Substitutions in a minibinder against a Flavobacterium OmpA family protein

Target, an OmpA family protein from Flavobacterium sp. (possibly one domain of it): MLRKISILFILICGVELSAQEQISFYFDSNKFELNKKETNKLNQWILTNNNNKIVAIHGFTDEDGTTGFNDTLARKRVDFVYGIVKDQIKIRDDFKTLSFGEKFQQSANKAENRKVTVYY

Starting binder, 67 residues: EEEEEEEEEIREKLYDISQIWTEIFLSALANQYERNGGSPNYREDVRELIREFMKYYLDSVLAILQQ

The two are predicted to dock like this:
């Protein structure tokens, strides 16, 4: 019998060979709106990807602050990006947004964790 | 014929969320290794990471199956 951890890990490794398309947009500390540089990046991405469908949007924070504050901040970041894209790019019928707050820190560099990732 | 199309659509959605979650998990695991790879608590830290990941991943799977 494969342990539950081993089964999950095998499934993840098997799926990695078909990497999902994604793009991330980064936020300043304690901000839920993109600065001008990142807003320009988002608008440029929209212009070049308007024929795609958005599958998911996920929001993250760095580790600083309380869990409750970070959960709210991540949601606001997701809502900001979604508000910009929802009328400009098609949304798939199984679309979900998730806000992880400080869960799943993906980088040792805090700035790289202050992000919203759009999957398409 | 309609049942076959629904099963294939469900499989595609499950495949897509599995790809999404694979990237999140692999990135978080690599970061955990960089931060704590030599720690005596590393195995438990990874178990906690997997536990948290499974919570979100299974919720996503169930949402697709219940649609």
């Amino acid at each position: 019998m494969l342990r539950k951890i081993s089964i999950l890990f095998i499934l993840i490794c098997g799926v990695e060979l078909s990497a999902q398309e994604q793009i991330s947009f980064y936020f300043d500390s304690n901000k839920f709106e993109l600065n001008k540089k990142e807003t320009n990046k988002l608008n440029q991405w929209i212009l070049t990807n308007n024929n795609n469908k958005i599958v998911a949007i996920h929001g993250f924070t760095d580790e600083d602050g309380t869990t409750g504050f970070n959960d709210t901040l991540a949601r606001k970041r997701v809502d900001f990006v979604y508000g910009i894209v929802k009328d400009q790019i098609k949304i798939r019928d199984d679309f979900k947004t998730l806000s992880f707050g400080e869960k799943f820190q993906q980088s040792a560099n805090k700035a790289e964790n202050r992000k919203v990732t759009v999957y398409y | 014929e309609e049942e076959e199309e629904e099963e294939e659509e469900i499989r595609e959605k499950l495949y897509d969320i599995s790809q999404i979650w694979t990237e999140i998990f692999l990135s978080a695991l690599a970061n955990q290794y960089e931060r704590n790879g030599g720690s005596p608590n590393y195995r438990e830290d990874v178990r906690e990471l997997i536990r948290e990941f499974m919570k979100y991943y299974l919720d996503s799977v169930l949402a697709i199956l219940q649609q």

The site spans the target's strand residues His58, Phe60, Leu98 and Tyr119, the region around Ser18 to Gln20, and loops containing Arg92 to Asp94 and Phe100 to Ala108. The binder meets it with two helices. The first runs from the charged loop at target Arg92 to the loop at target Gln106, and the second lies against target Phe100, Lys103 and Phe104.

All structures and outcomes here come from computation, and no affinity has been measured. Each candidate is made from the running best and compared with it.

1. Binder Glu23 grazes target Gln22, Phe25 has no lasting contact, and Asn31 hydrogen-bonds to the backbone of target Gln105 and Ala108. What follows from Glu23Met, Phe25Thr and Asn31Glu? Prediction: The candidate ranks far worse, with no reliable placement on the target, and is dropped. Glutamate cannot donate hydrogen bonds as asparagine does, and threonine may weaken the helical core, but the effects cannot be separated.

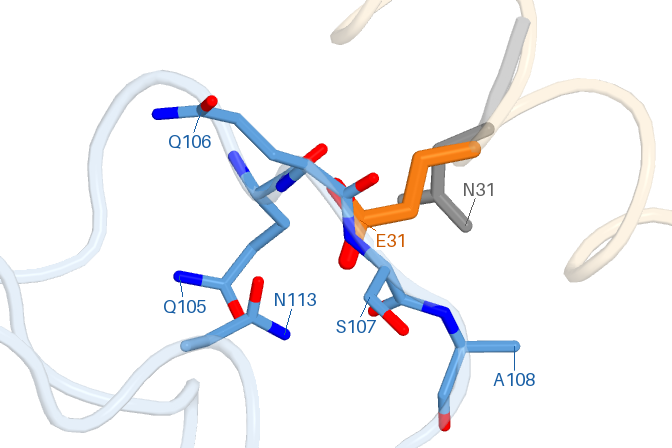
Asn31Glu overlaid on the earlier pose near target Gln105 to Ala108, with the old side chain gray, the new one orange and target residues blue. The close-ups each come from a single predicted structure, whose polar contacts are dashed; a bond that most other predictions lack is treated as absent in the text.

2. Binder Glu23, in the first helix, only brushes target Gln22. What does Glu23Tyr do? Prediction: The ranking is essentially unchanged, so the starting design remains the running best. Tyr23 finds no consistent partner, which suggests that this position contributes little. Elsewhere, binder Trp21 reaches target Phe104, while binder Gln19 loses its packing against target Ser18.

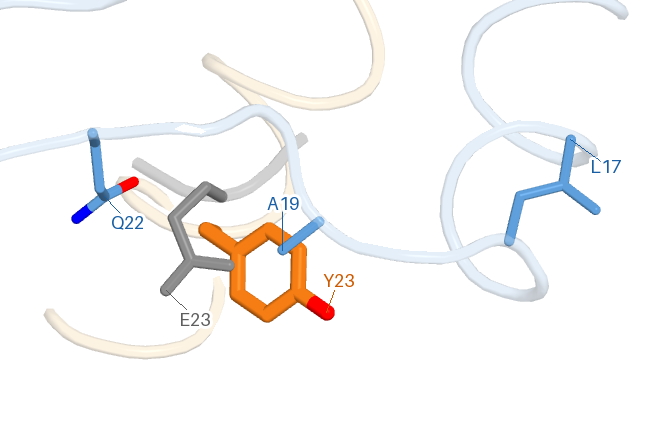
Glu23Tyr with target Leu17, Ala19 and Gln22.

3. Binder Phe25 makes no regular target contact, and Phe53, in the second helix, just reaches target Phe104. How do Phe25Tyr and Phe53Tyr fare together? Prediction: The modelled interface deteriorates sharply and the pair is discarded. No dependable pose emerges. The added hydroxyls may be hard to accommodate in nonpolar surroundings, although either substitution could be responsible.

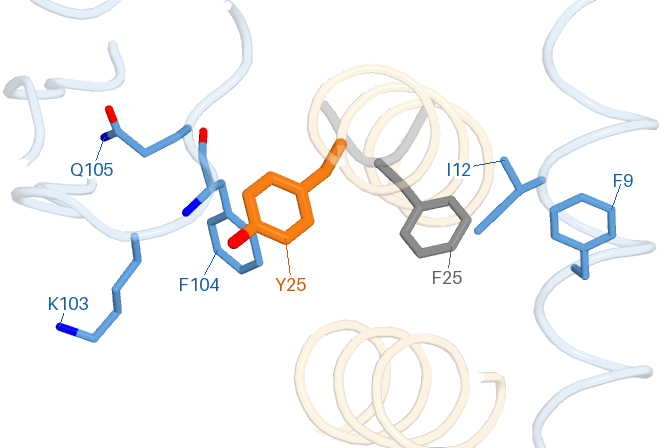
Phe25Tyr overlaid on the earlier pose, with target Phe9, Ile12 and Lys103 to Gln105.

4. Binder Ser27, in the first helix, rests against target Gln106. What is the effect of Ser27Asn? Prediction: The modelled interface improves, and this becomes the running best. Asn27 keeps the packing and adds a hydrogen bond to target Gln106, although binder Gln19 stops packing against target Ser18. The longer amide side chain probably reaches a polar partner that serine cannot.

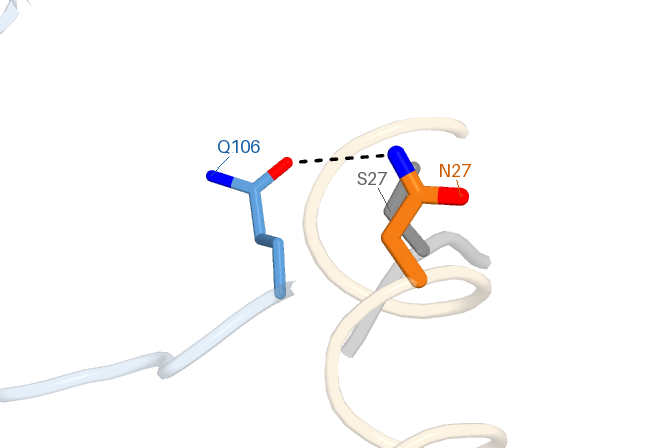
Ser27Asn beside target Gln106.

5. In the binder's first helix, Thr22 touches target Val15 and Ile24 touches target Phe104. What happens with Thr22Gly and Ile24Leu? Prediction: The pair is predicted to stabilize the complex, and both are carried forward. Gly22 gives up its contact, while Leu24 meets target Phe60, Phe100, Phe104 and Gln106. Leucine branches farther from the backbone and plausibly fits this aromatic cluster better, though neither substitution is tested alone.

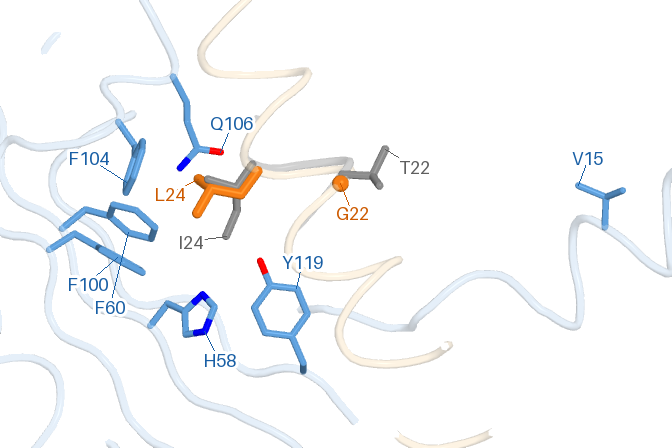
Ile24Leu and Thr22Gly with target Val15, Phe60, Phe100, Phe104 and Gln106.

6. Binder Phe53 lies at the edge of contact with target Phe104. How does Phe53Val compare? Prediction: It ranks about the same and is not kept. Val53 packs against target Phe104 and binder Tyr56 gains a hydrogen bond to target Lys103. However, binder Leu24 loses target Phe100 and Gln106, and binder Ala28 loses target Phe104, so the gains and losses may cancel.

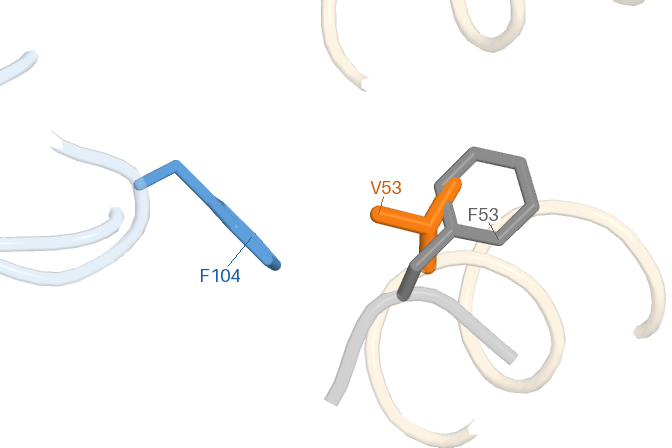
Phe53Val beside target Phe104.

7. Binder Phe53 still skims target Phe104, while Ser60, farther along the second helix, has no persistent partner. What comes of combining Phe53Val with Ser60Thr? Prediction: The candidate ranks far worse, cannot be placed with confidence, and is set aside. Valine alone is tolerated, so threonine or the combination is implicated in this background, but no contacts are available to explain why.

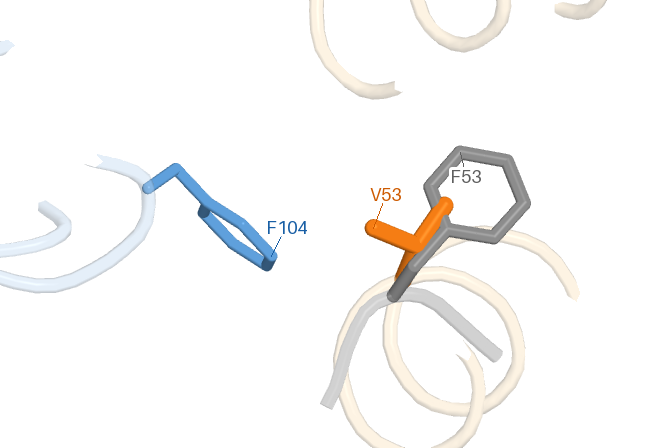
Phe53Val overlaid on the earlier pose beside target Phe104.

8. Binder Asp16, in the first helix, forms a salt bridge with target Arg92. What does Asp16Gln change? Prediction: The substitution is predicted to destabilize the complex, and Asp16 stays. Gln16 hydrogen-bonds to target Gln20 and Arg92 and lies against target Gln20 and Val55. These neutral contacts apparently fail to replace a short, charged side chain paired with the arginine.

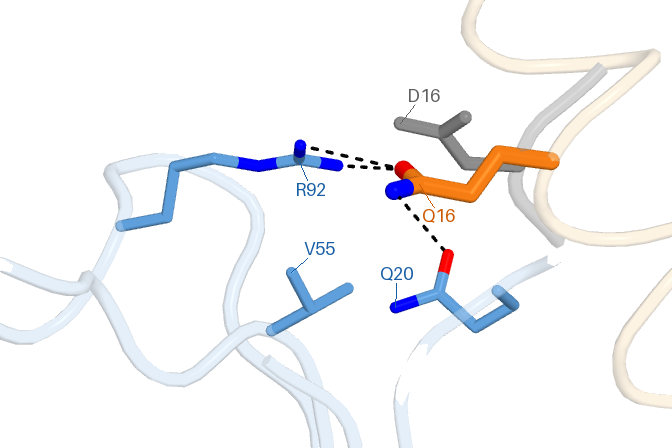
Asp16Gln with target Gln20, Val55 and Arg92.

9. Binder Phe53 has only a glancing contact with target Phe104. What is the result of Phe53Asp? Prediction: The modelled interface deteriorates greatly, leaving no trustworthy pose, and the candidate is rejected. Since valine alone is tolerated, the smaller size is unlikely to be the whole cause. A charge beside the target's aromatic ring, or between the binder's helices, is probably costly.

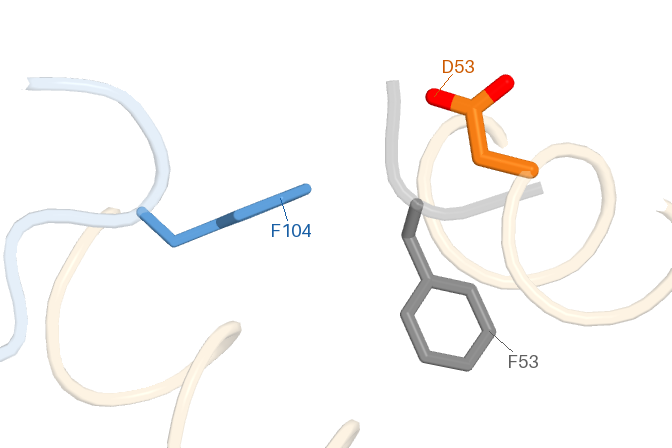
Phe53Asp overlaid on the earlier pose beside target Phe104.

10. Binder Trp21 lies against target His58, Leu98 and Phe100, Glu23 grazes target Gln22, and Gln32 has no regular partner. How do Trp21Phe, Glu23Gln and Gln32Leu fare? Prediction: The candidate ranks better and becomes the running best, with all three substitutions. Phe21 retains only target Leu98, Gln23 brushes target Gln106, and Leu32 makes no lasting contact. Binder Leu24 trades its packing against target Gln106 for a backbone hydrogen bond. The smaller ring may let the helix settle differently, but no single substitution can be credited.

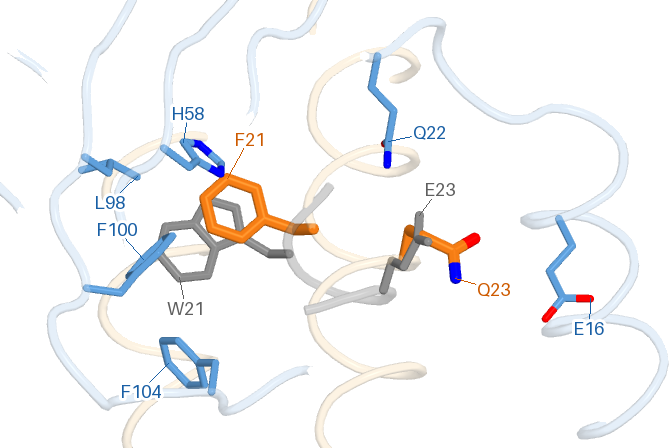
Trp21Phe and Glu23Gln with target Gln22, His58, Leu98 and Phe100.

11. In the binder's second helix, Glu52 touches target Phe104, Ser60 skims target Lys96 and Leu98, and Ala63 has no consistent contact. What do Glu52Asp, Ser60Thr and Ala63Asp produce? Prediction: The ranking holds level, and none is adopted. Asp52 meets target Lys103 as well as Phe104, Thr60 rests against target Lys96, and Asp63 forms a salt bridge with that lysine. Binder Gln19 loses its hydrogen bond to the backbone of target Ser18, which may offset these additions.

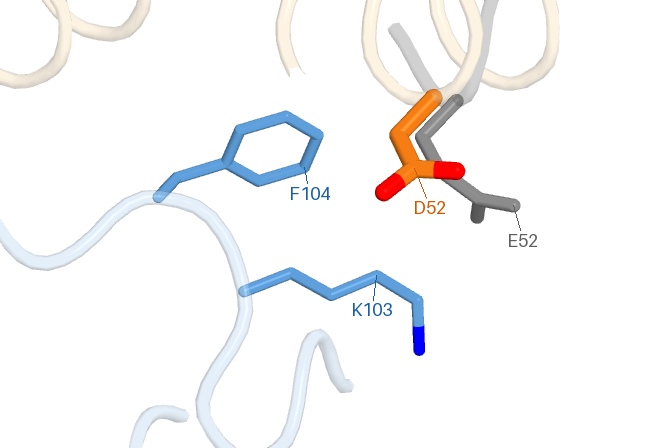
Glu52Asp with target Lys103 and Phe104.

12. Binder Arg35 now only brushes target Glu63 and Gln105, and Glu52 rests against target Phe104. What follows from Arg35Lys and Glu52Asp? Prediction: The modelled interface neither improves nor deteriorates, so the running best stands. Lys35 forms a salt bridge with target Glu63 and Asp52 adds target Lys103, while binder Asn27 loses its packing against target Gln106. A salt bridge at the margin may be worth little, because water competes for both charges.

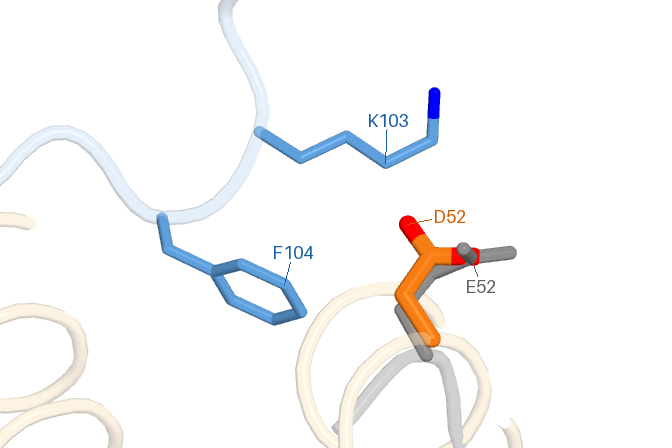
Glu52Asp next to target Lys103 and Phe104.

13. In the current running best, binder Phe53 sits against target Phe104. What does Phe53Val do in this setting? Prediction: There is no appreciable change, and Phe53 stays. Valine preserves the contact, suggesting that a smaller nonpolar group can suffice. Binder Leu24 swaps its backbone hydrogen bond to target Gln106 for packing, and binder Glu9 no longer sits near the like charge of target Asp93.

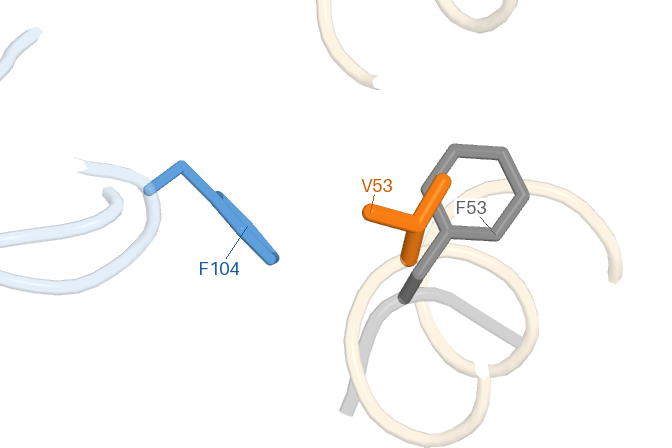
Phe53Val next to target Phe104.

14. Binder Lys13 forms a salt bridge with target Asp93 and touches Asp94, binder Ile20 lies against target Gln20 and Tyr119, and binder Glu52 meets target Phe104. What happens with Lys13His, Ile20Gln and Glu52Gly? Prediction: The set is predicted to destabilize the complex severely and is dropped. His13 loses the salt bridge, instead hydrogen-bonding to the backbone of target Asp94, and binder Asp16 ends up near that residue's like charge. The binder's new Gln20 hydrogen-bonds to target Gln20 and touches target His58 and Tyr119, while Gly52 scarcely reaches target Phe104. Lost charge pairing, a polar replacement for isoleucine and a helix-weakening glycine could all contribute.

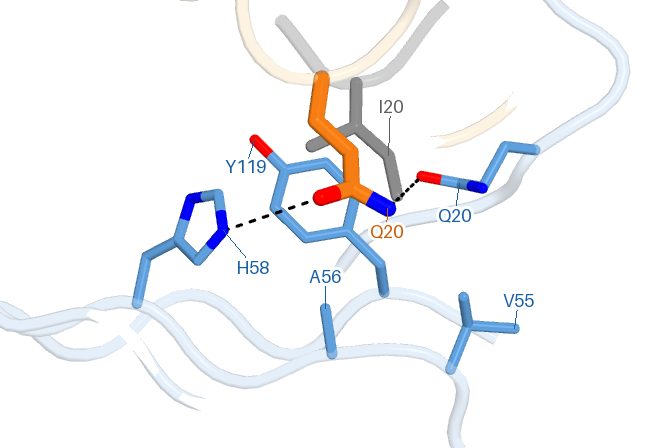
Ile20Gln with target Gln20, His58 and Tyr119.

15. Binder Arg47 has no regular target contact, and Phe53 touches target Phe104. How do Arg47Lys and Phe53Val compare with the running best? Prediction: They rank about level with it and are not retained. Lys47 also finds no partner, Val53 keeps target Phe104, and binder Leu24 again exchanges its backbone hydrogen bond to target Gln106 for packing. The conservative change at position 47 seems to matter little.

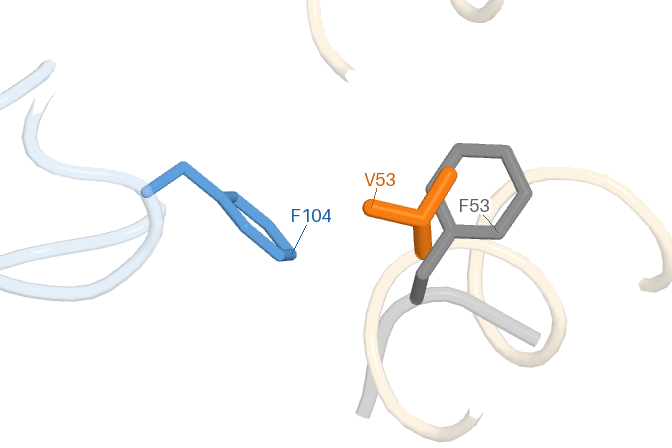
Phe53Val shown with target Phe104.

16. Binder Val46 makes no lasting target contact, Phe53 meets target Phe104, and Ser60 grazes target Lys96 and Leu98. What comes of Val46Ala, Phe53Val and Ser60Thr? Prediction: The ranking barely moves, and the running best is unchanged. Ala46 has no partner, Val53 holds target Phe104, Thr60 touches target Lys96, and binder Gln67 reaches target Asp93 and Asp94. The pair from candidate 7 is thus tolerated here, perhaps because of Ala46 or the substitutions adopted since.

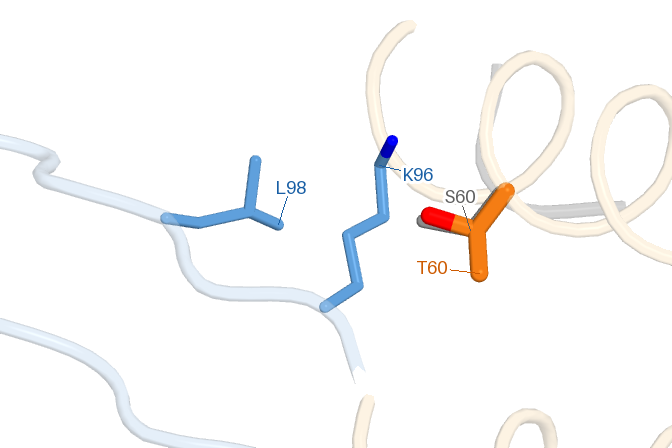
Ser60Thr with target Lys96 and Leu98.

17. Binder Ser60 lightly contacts target Lys96 and Leu98. What does Ser60Thr do alone? Prediction: The modelled interface is about as good as before, and serine stays. Thr60 packs against target Lys96, with no contact changes elsewhere. An extra methyl group against a flexible lysine probably adds little.

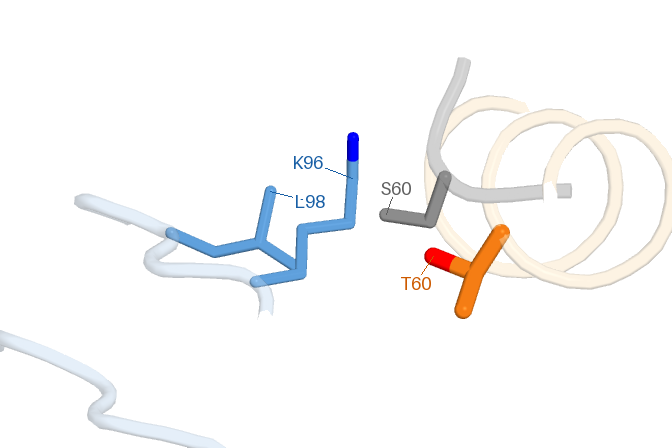
Ser60Thr next to target Lys96 and Leu98.

18. Binder Lys13 and Asp16 form salt bridges with target Asp93 and Arg92, respectively. What is the effect of Lys13Arg and Asp16Glu? Prediction: The candidate ranks worse and is discarded. Arg13 shifts its salt bridge to target Asp94, while Glu16 keeps target Arg92 and adds contact with Val55. Both charges are preserved, so side-chain length and geometry probably matter too, although the cost cannot be assigned to either position.

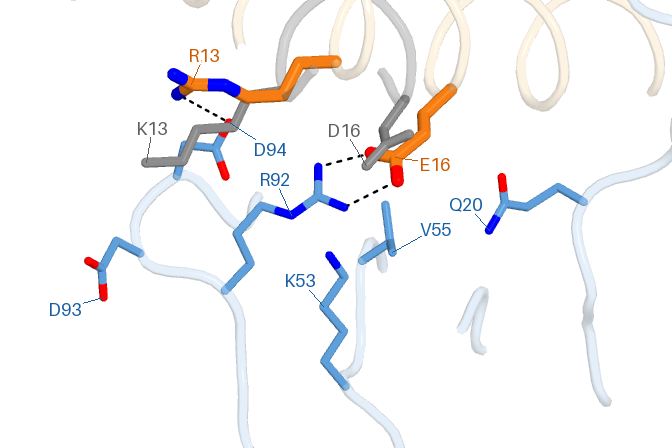
Lys13Arg and Asp16Glu with target Val55, Arg92, Asp93 and Asp94.

19. Binder Leu26, Arg47 and Ala63 all lack consistent target contacts. How do Leu26Ser, Arg47Lys and Ala63Asp fare? Prediction: The predicted stability of the complex is much the same, and none is carried forward. Ser26 and Lys47 remain without partners. As in candidate 11, Asp63 pairs with target Lys96 while binder Gln19 loses its hydrogen bond to the backbone of target Ser18, possibly an even trade.

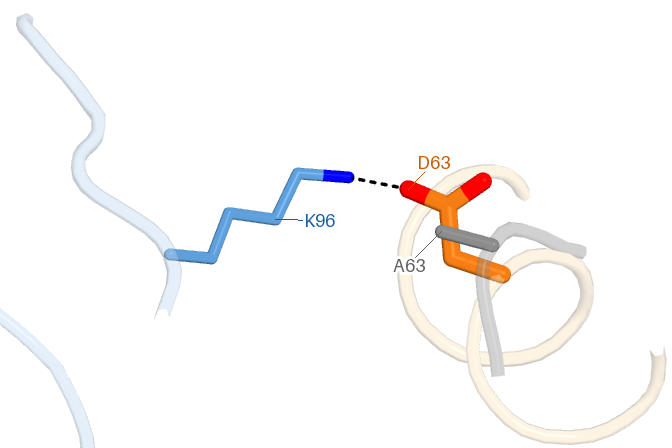
Ala63Asp beside target Lys96.

The overall best is candidate 10, which carries Trp21Phe, Thr22Gly, Glu23Gln, Ile24Leu, Ser27Asn and Gln32Leu. It ranks far better than the starting design, and its interface is predicted with confidence.

Final binder: EEEEEEEEEIREKLYDISQIFGQLFLNALANLYERNGGSPNYREDVRELIREFMKYYLDSVLAILQQ

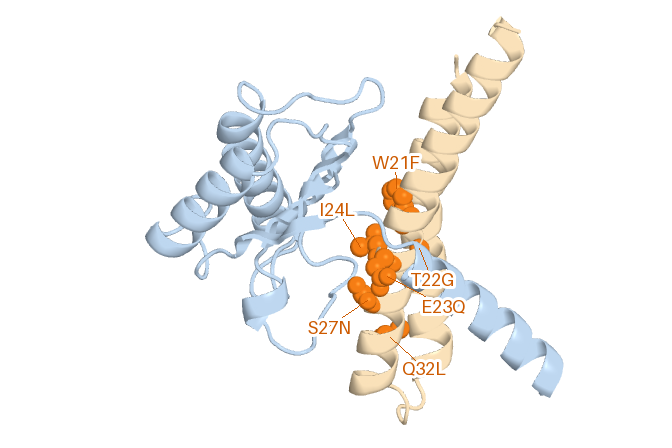
The final complex, with the target pale blue, the binder pale orange and the side chains that differ from the start as orange spheres.

The predictions favor a nonpolar center built around target Phe104, which is covered by binder Leu24, Ala28, Leu49, Phe53 and Tyr56, along with Glu52. Leu24 also reaches target Phe60 and Phe100, Phe21 meets target Leu98, and Ile20 meets target Tyr119. Leu24 and Phe21 each arrive alongside other substitutions, so their individual value is inferred. Binder position 53 suits a nonpolar side chain: phenylalanine or, in most backgrounds, valine.

On either side of this center, the predictions favor closely fitted polar groups. Binder Asn27 hydrogen-bonds to target Gln106 and is the one substitution that improves the modelled interface in isolation. Binder Asn31 bonds to the backbone of the same loop. At the other end, binder Lys13 and Asp16 pair with target Asp93 and Arg92, and every candidate that alters either ranks worse, even with charge preserved.

The substitutions to avoid are aspartate at binder position 53 and glutamine at 16. With less certainty, since they occur only in combinations, the predictions also disfavor polar replacements for Phe25 or Ile20, tyrosine at 53, glutamate at 31 and glycine at 52. Added peripheral contacts from binder positions 35, 60 and 63 bring no clear predicted gain.